Mutating a nanobody against a Rhodococcus head decoration protein

The target is the head decoration protein from an unclassified Rhodococcus, possibly just one domain of it: MDLNVKREDFGQDDRSWLATAHGTETARPINIDVASFAGKYPDGWIKSGYPLKKIGTRYGLRVDGDTDPIEGHLYTAVKVPAGLAVVAGALYWHGAVLTAKLPQSVNAAGQATARDIRYF

The starting nanobody, numbered sequentially like the target, is: QVQLQESGGGLVQAGGSLRLSCAVSGSTSNLALMDWYRQAPGKQRELVASLDSDGTPLYADSVKGRFTITRDNAKNTVYLQMNSLKPEDTAVYYCHAQFWRSRGFFETDYYWGQGTQVTVSS

Predicted structure:
């Protein structure tokens, strides 16, 4: 049995996709569906900025072509230890986003689904 | 230092019930998630049930309707009630917890219990 100890926080989270600090204080806790991010954390971290959709009571990666609306963007990078199916994270649901800085593009149709986010 | 202590495992006949407990020592003020995982011999560890801070449960399809996750905040303990047990439920069951290290959801810490064996005989 391995006890997970506190790990060093390496690889500074790059939140350059935030257009302003507006709305950051209203980010809220969510549970992340790890399977939806398959292949997206080769260094053990899901980068901040990924667009998120609701999957039942959890949130997962939204890709262009999904009919589900963008609920927001992942606010902070999230460590994903081996073997976890769910990890805690934060949802940036209101504010402004620089689309060119996102770790994954969001097309115009996707941007239109995000009621409380303004894309630049 | 947060520590997790599982109890309640054992040998039970198919169709029977067990209740697992996971007691959390230390402060739980920043608790984000409490989960149960299991690992059968030769298999990958899999999520069984998860309980978020609002008390909303999530279950693996294989246990839905038979297992119930609950939390007693006064005792800092999470429970897994396992009914209608099947031989396929035989595994080591692990409690897992995720804590916010600081306010505002920026960093998390992860803790595992040592596991408790559940064996369901046919």
């Amino acid at each position: 049995m391995d006890l997970n100890v506190k790990r060093e926080d390496f690889g500074q989270d790059d939140r350059s996709w935030l257009a302003t600090a507006h709305g950051t204080e209203t980010a809220r806790p969510i549970n992340i569906d790890v399977a939806s991010f398959a292949g997206k954390y080769p260094d053990g971290w899901i980068k901040s900025g990924y667009p998120l959709k609701k999957i039942g009571t959890r949130y997962g990666l939204r890709v262009d072509g999904d009919t589900d609306p963008i609920e927001g963007h992942l606010y902070t990078a999230v460590k994903v230890p081996a073997g976890l199916a769910v990890v805690a994270g934060a949802l940036y649901w209101h504010g402004a986003v620089l689309t060119a800085k996102l770790p994954q593009s969001v097309n115009a149709a996707g941007q239109a689904t995000a009621r409380d986010i303004r894309y630049f | 230092q947060v520590q997790l202590q599982e109890s309640g495992g054992g040998l039970v006949q198919a169709g029977g019930s067990l209740r697992l407990s996971c007691a959390v020592s230390g402060s739980t003020s920043n608790l984000a998630l409490m989960d149960w995982y299991r690992q059968a011999p030769g298999k990958q560890r899999e999520l069984v049930a998860s309980l978020d801070s609002d008390g909303t449960p999530l279950y693996a399809d294989s246990v839905k309707g038979r297992f119930t996750i609950t939390r007693d905040n006064a005792k800092n303990t999470v429970y897994l009630q396992m009914n209608s047990l099947k031989p396929e439920d035989t595994a080591v069951y692990y409690c897992h917890a995720q804590f916010w290290r600081s306010r505002g959801f920026f960093e998390t810490d992860y803790y595992w219990g040592q596991g408790t064996q559940v064996t369901v005989s046919s």

All structures and effects here are computed rather than measured, with each outcome drawn from comparing predicted interfaces.

Round 1 mutates the nanobody's phenylalanine 106 to proline, and the design ranks far lower. In the parent, this CDR3 ring rests on the target's Tyr75 and Thr76. Proline keeps Thr76 but trades Tyr75 for Ala90, while the binder's Glu107 finds target Phe10. Proline restricts the backbone and has no amide hydrogen, so it may force an unsuitable shape on the loop.

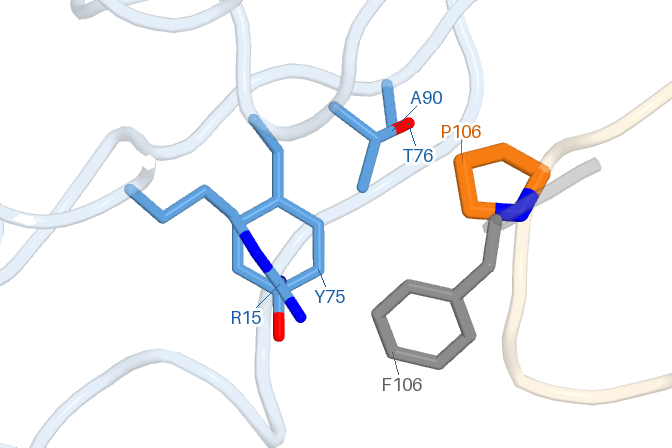
Phenylalanine 106 to proline near target Tyr75, Thr76 and Ala90, with the old side chain gray, the new one orange and the target's residues blue. Here and below, any dashes link polar atoms that lie close in one sampled model; the text counts only contacts that most of the models share.

Round 2 changes tyrosine 111 to arginine, which ranks lower. Neither side chain at this CDR3 position holds a steady contact with the target, yet the binder's Leu33 loses target Asn31 and Ala88. The effect is probably indirect, perhaps through the way CDR3 is supported.

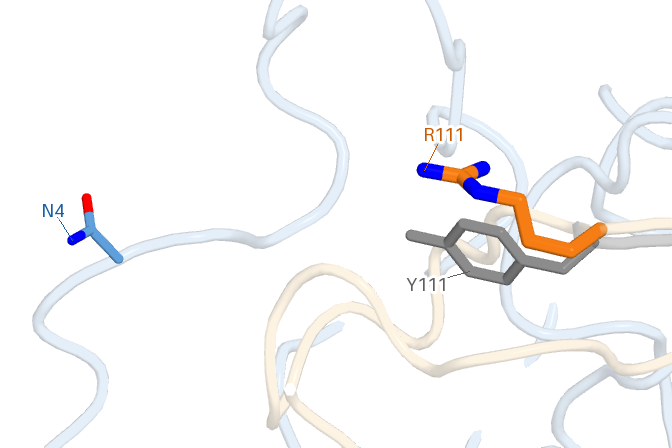
Tyrosine 111 to arginine, shown with target Asn4.

In round 3, leucine 58 to aspartate and threonine 108 to isoleucine together rank higher, giving a new parent. In CDR2, Leu58 merely lay against the target's Arg58, whereas aspartate forms a salt bridge with it and a hydrogen bond to target Thr57. In CDR3, isoleucine settles onto target Ala88, which threonine only grazed. Both suit their surroundings, so the credit cannot be divided. The gain comes although the binder's Thr56 leaves target Thr57 and its Phe106 leaves target Tyr75.

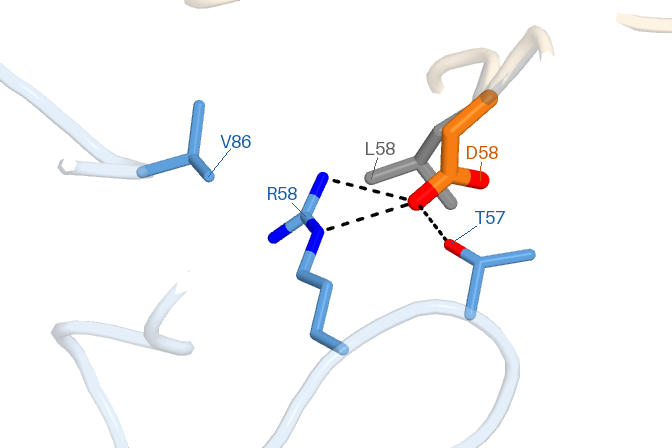
Leucine 58 to aspartate beside target Thr57, Arg58 and Val86.

Round 4 takes tyrosine 110 to phenylalanine. The design ranks higher and becomes the parent. This CDR3 tyrosine hydrogen bonded to the backbone of target Lys79 and lay on Pro81 and Leu84. Phenylalanine gives up the bond and packs against all three residues. The patch seems to reward nonpolar contact more than it rewards the hydroxyl.

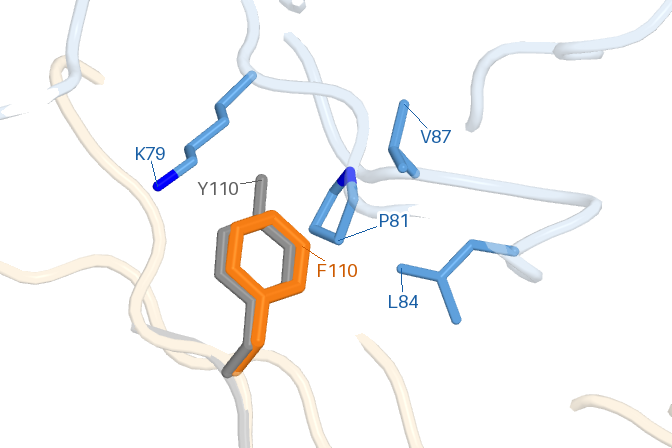
Tyrosine 110 to phenylalanine among target Lys79, Pro81, Leu84 and Val87.

With phenylalanine 106 to glutamine in round 5, the ranking holds level and the parent stays. By now the ring only brushes target Thr76 and Ala77, and glutamine does the same while also skimming Arg15. The ring is evidently dispensable here, which points to backbone strain as the likelier trouble with proline.

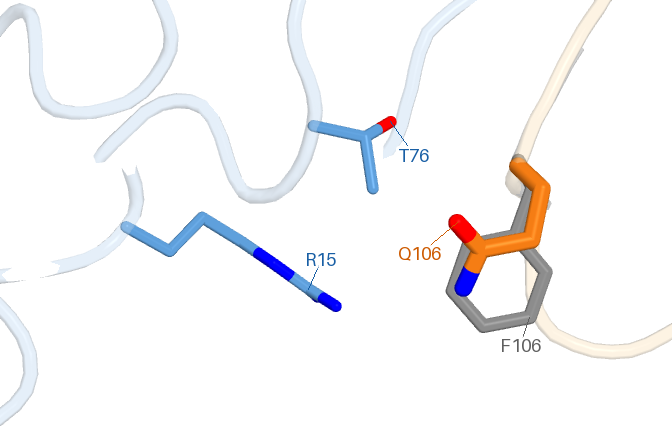
Phenylalanine 106 to glutamine near target Arg15 and Thr76.

Round 6 pairs alanine 32 to valine with aspartate 58 to glutamine, and the result ranks far lower. Valine brings CDR1 into fuller contact with target Ala88. Neutral glutamine keeps the hydrogen bond to target Thr57 but loses the salt bridge to Arg58. A few contacts appear elsewhere, but the binder's Phe105 loses target Pro29, Ala90 and its backbone bond to Thr76. Either the missing charge or a shift caused by valine could be responsible.

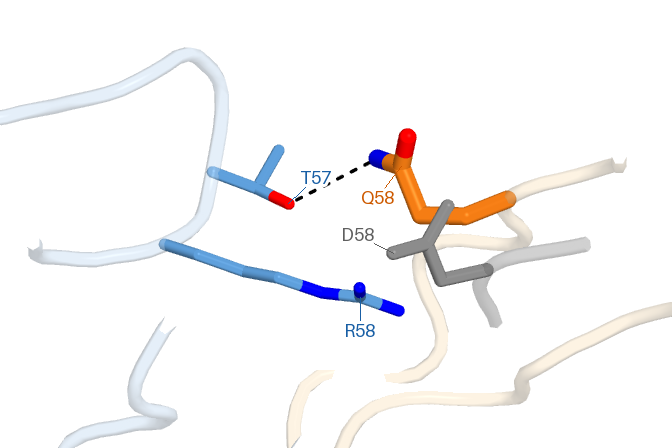
Aspartate 58 to glutamine beside target Thr57 and Arg58.

Round 7, aspartate 52 to asparagine, leaves the ranking about where it was, and the parent is retained. The CDR2 amide sits more closely against target Asn31 than the acid did, and the binder's Thr56 regains target Thr57. However, its Leu33 slips off target Asn31 and Val86, so gains and losses may cancel.

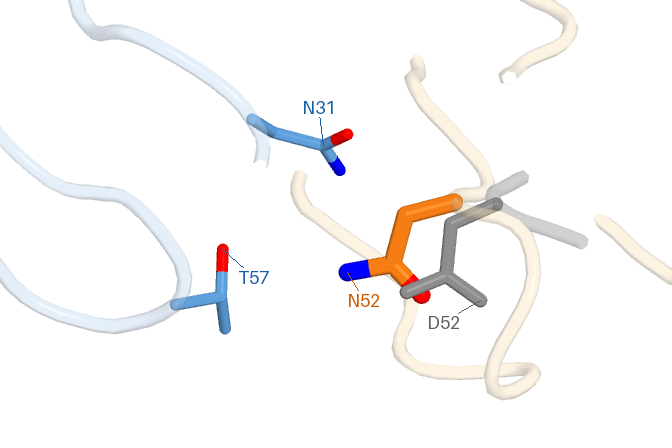
Aspartate 52 to asparagine near target Asn31 and Thr57.

Round 8 combines aspartate 58 to tyrosine, phenylalanine 106 to aspartate and phenylalanine 110 to leucine. It ranks far below the parent. Tyrosine leans on target Arg58 without the salt bridge or the bond to Thr57. Asp106 makes only glancing contacts, and the smaller Leu110 keeps target Pro81 but loses Lys79 and Leu84. The losses at binder positions 58 and 110 are plausible causes, though neither is isolated.

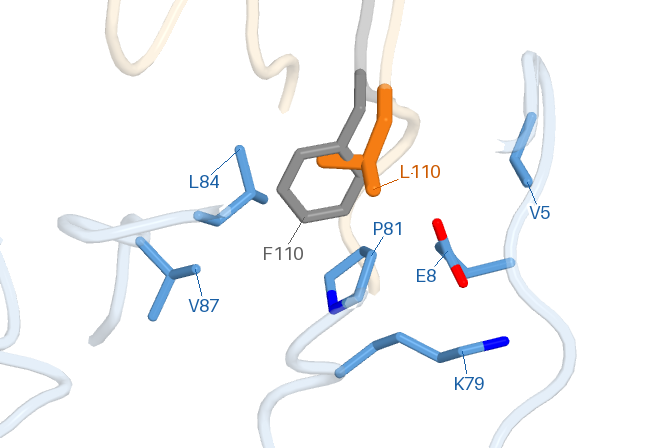
Phenylalanine 110 to leucine, with target Lys79, Pro81, Leu84 and Val87.

In round 9, leucine 33 to arginine, aspartate 35 to lysine and phenylalanine 105 to isoleucine rank far lower. The model cannot place this variant reliably, so its contacts are unknown. In the parent's CDR1, Leu33 covers target Asn31, Val86 and Val87, and Asp35 lies just within reach of Val86. In CDR3, Phe105 covers target Ala27 through Pro29 and Ala90. Long, positive side chains beside the valines could be costly, but isoleucine may also contribute.

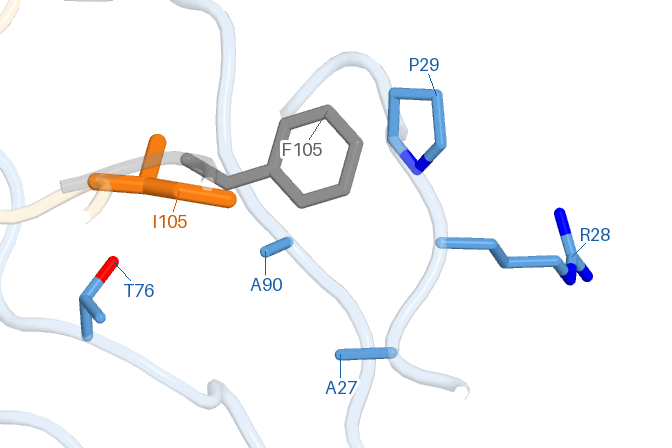
Phenylalanine 105 to isoleucine, laid onto the parent's pose, near target Ala27, Arg28, Pro29 and Ala90.

Round 10 turns tryptophan 100 to leucine, and the ranking drops. The CDR3 indole lies on target Ala88 and Gly89, while leucine finds no lasting contact. The binder's Phe105 also loses its backbone bond to target Thr76. Such small target residues leave a flat surface that a broad ring probably covers better.

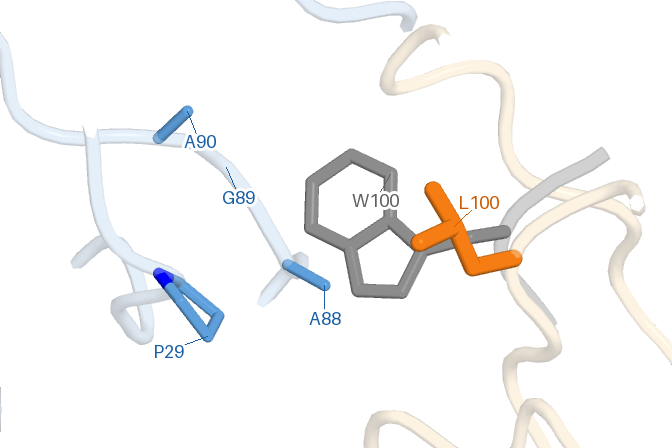
Tryptophan 100 to leucine near target Pro29, Ala88, Gly89 and Ala90.

Round 11 brings glycine 104 to asparagine, phenylalanine 105 to leucine and glutamate 107 to tyrosine, all in CDR3. The design ranks about even with the parent and is not kept. Asn104 loses glycine's faint touch on target Tyr75. Leu105 gives up target Ala27 but keeps the ring's other contacts. Tyr107 packs on target Phe10 and Trp45 and bonds to the backbone of Phe10, which glutamate scarcely reached. Added contacts thus need not lift a design, though opposing effects may be hidden here.

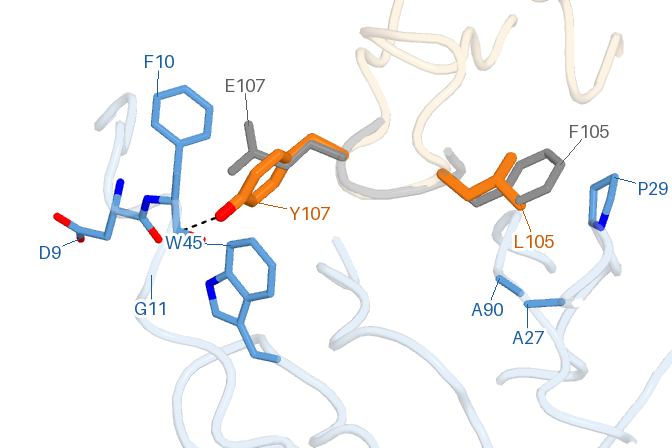
Phenylalanine 105 to leucine and glutamate 107 to tyrosine, with target Phe10, Pro29, Trp45 and Ala90.

Round 12 tries phenylalanine 105 to methionine, with no appreciable change in rank, so the parent stands. Methionine retains only target Pro29, and the backbone bond to Thr76 disappears. The contacts do not explain this tolerance, unless covering Pro29 is most of what the position needs.

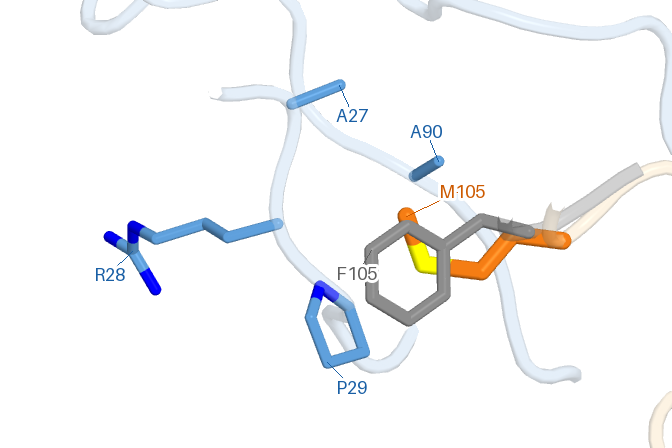
Phenylalanine 105 to methionine beside target Ala27, Arg28, Pro29 and Ala90.

Round 13 joins phenylalanine 99 to arginine, phenylalanine 106 to glutamine and isoleucine 108 to valine. This design ranks higher, and all three CDR3 mutations pass into the new parent. Position 99 has no stable target contact before or after. Gln106 skims target Phe10, Arg15, Thr76 and Ala77, and Val108 touches Ala88 more lightly than isoleucine did. Glutamine alone made no difference, so the gain probably involves Arg99, Val108 or the combination. The contacts offer no clear reason.

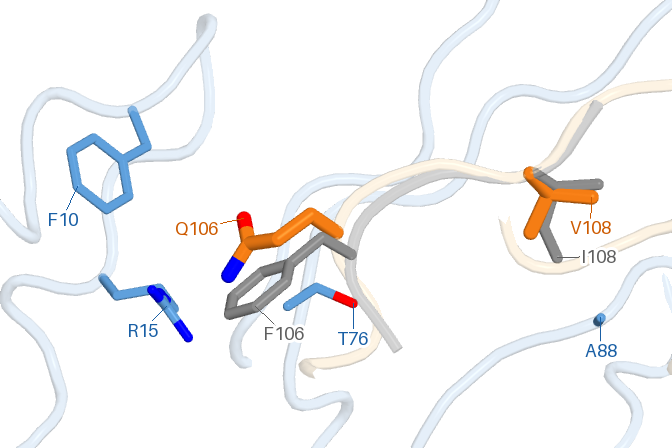
Phenylalanine 106 to glutamine and isoleucine 108 to valine, with target Phe10, Arg15, Thr76 and Ala88.

Valine 108 to phenylalanine, in round 14, ranks far lower. Valine grazes target Ala88, but the ring reaches Val78 instead, and the binder's Phe105 picks up target Tyr75. Threonine, isoleucine and valine are all compact and branched near the backbone, so the bulky ring may be displacing the loop.

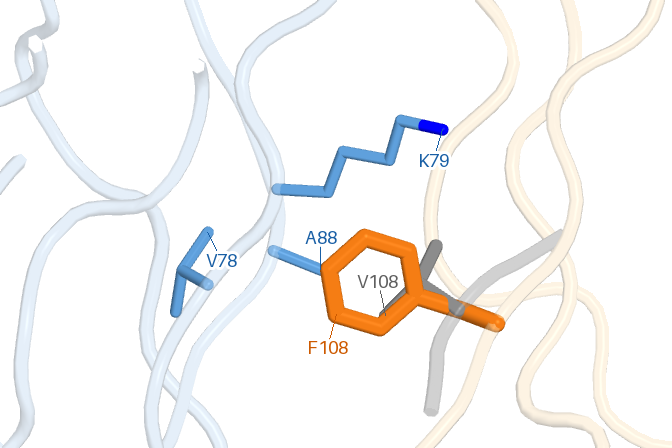
Valine 108 to phenylalanine near target Val78, Lys79 and Ala88.

Round 15 changes leucine 33 to lysine and ranks lower. The CDR1 lysine still lies on target Asn31 and Val86 but exchanges Val87 for Ala88. A charge with no partner on this largely nonpolar strand is probably unfavorable, as the arginine in round 9 also suggests.

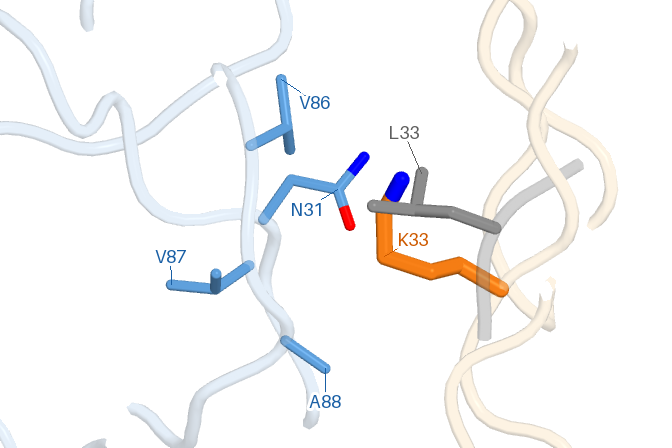
Leucine 33 to lysine against target Asn31, Val86, Val87 and Ala88.

Round 16 mutates phenylalanine 105 to tyrosine, and the design ties roughly with the parent, which remains in place. Tyrosine covers the same target residues, Ala27 through Pro29 and Ala90, and keeps the backbone bond to Thr76. Its hydroxyl appears to be accommodated without adding anything.

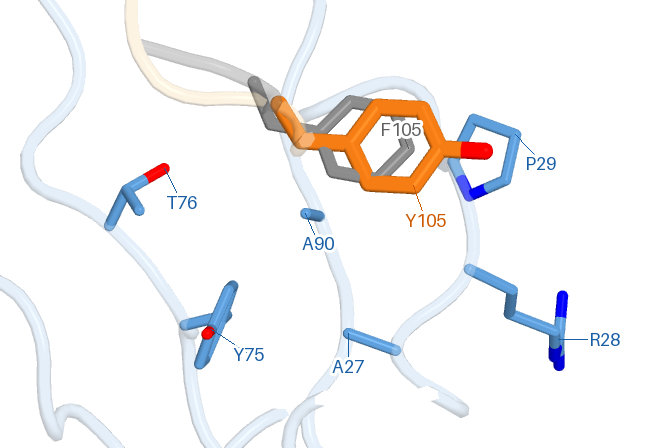
Phenylalanine 105 to tyrosine near target Ala27, Arg28, Pro29, Thr76 and Ala90.

Round 17 couples phenylalanine 105 to tyrosine with glutamine 106 to leucine. The ranking is essentially unchanged, and neither is adopted. Tyr105 holds target Pro29, Ala90 and the Thr76 bond, but lets go of Ala27 and Arg28. Leu106 brushes the same target residues as glutamine except Phe10, consistent with a position at the edge of the interface.

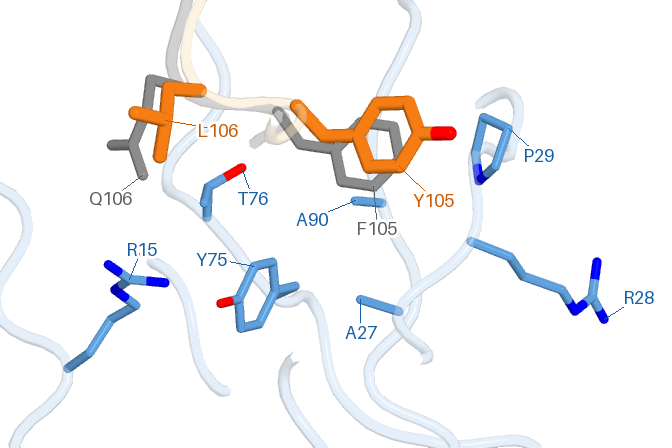
Phenylalanine 105 to tyrosine and glutamine 106 to leucine, with target Arg15, Pro29, Thr76 and Ala90.

The best design comes from round 13 and carries Asp58, Arg99, Gln106, Val108 and Phe110. It ranks far higher than the start, with a confidently predicted interface: QVQLQESGGGLVQAGGSLRLSCAVSGSTSNLALMDWYRQAPGKQRELVASLDSDGTPDYADSVKGRFTITRDNAKNTVYLQMNSLKPEDTAVYYCHAQRWRSRGFQEVDFYWGQGTQVTVSS

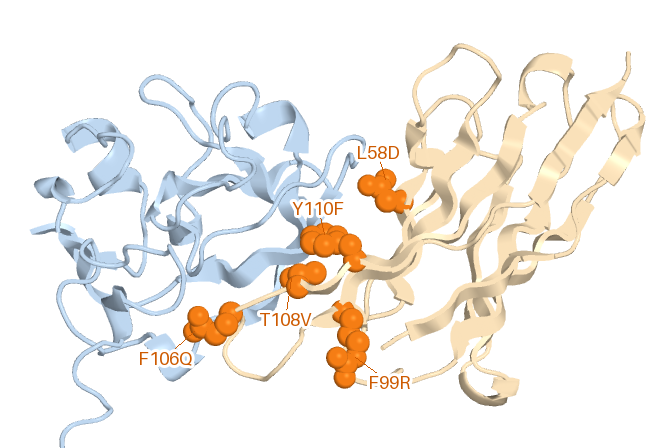
The whole final complex, with the target pale blue, the binder pale orange and the side chains that differ from the start as orange spheres.

The predictions favor a binder that covers the target's largely nonpolar stretch from Pro81 to Ala90. That means leucine at binder position 33 over Val86 and Val87, tryptophan at 100 over Ala88 and Gly89, and phenylalanine at 110 over Lys79, Pro81 and Leu84. The binder's Tyr37, Leu47, His96, Gln98 and Trp112 also line this stretch, though they were never varied. Aspartate at 58 appears to suit the target's Thr57 and Arg58, but was only tested alongside other mutations.

Binder position 105 accepts several sizeable, mostly nonpolar side chains against target Pro29, position 106 can be polar or nonpolar, and position 108 does best with a compact, branched residue. The predictions argue against proline at 106, a bulky ring at 108, positive charge at 33, shrinking Trp100, and arginine in place of Tyr111, even though that residue has no steady contact with the target.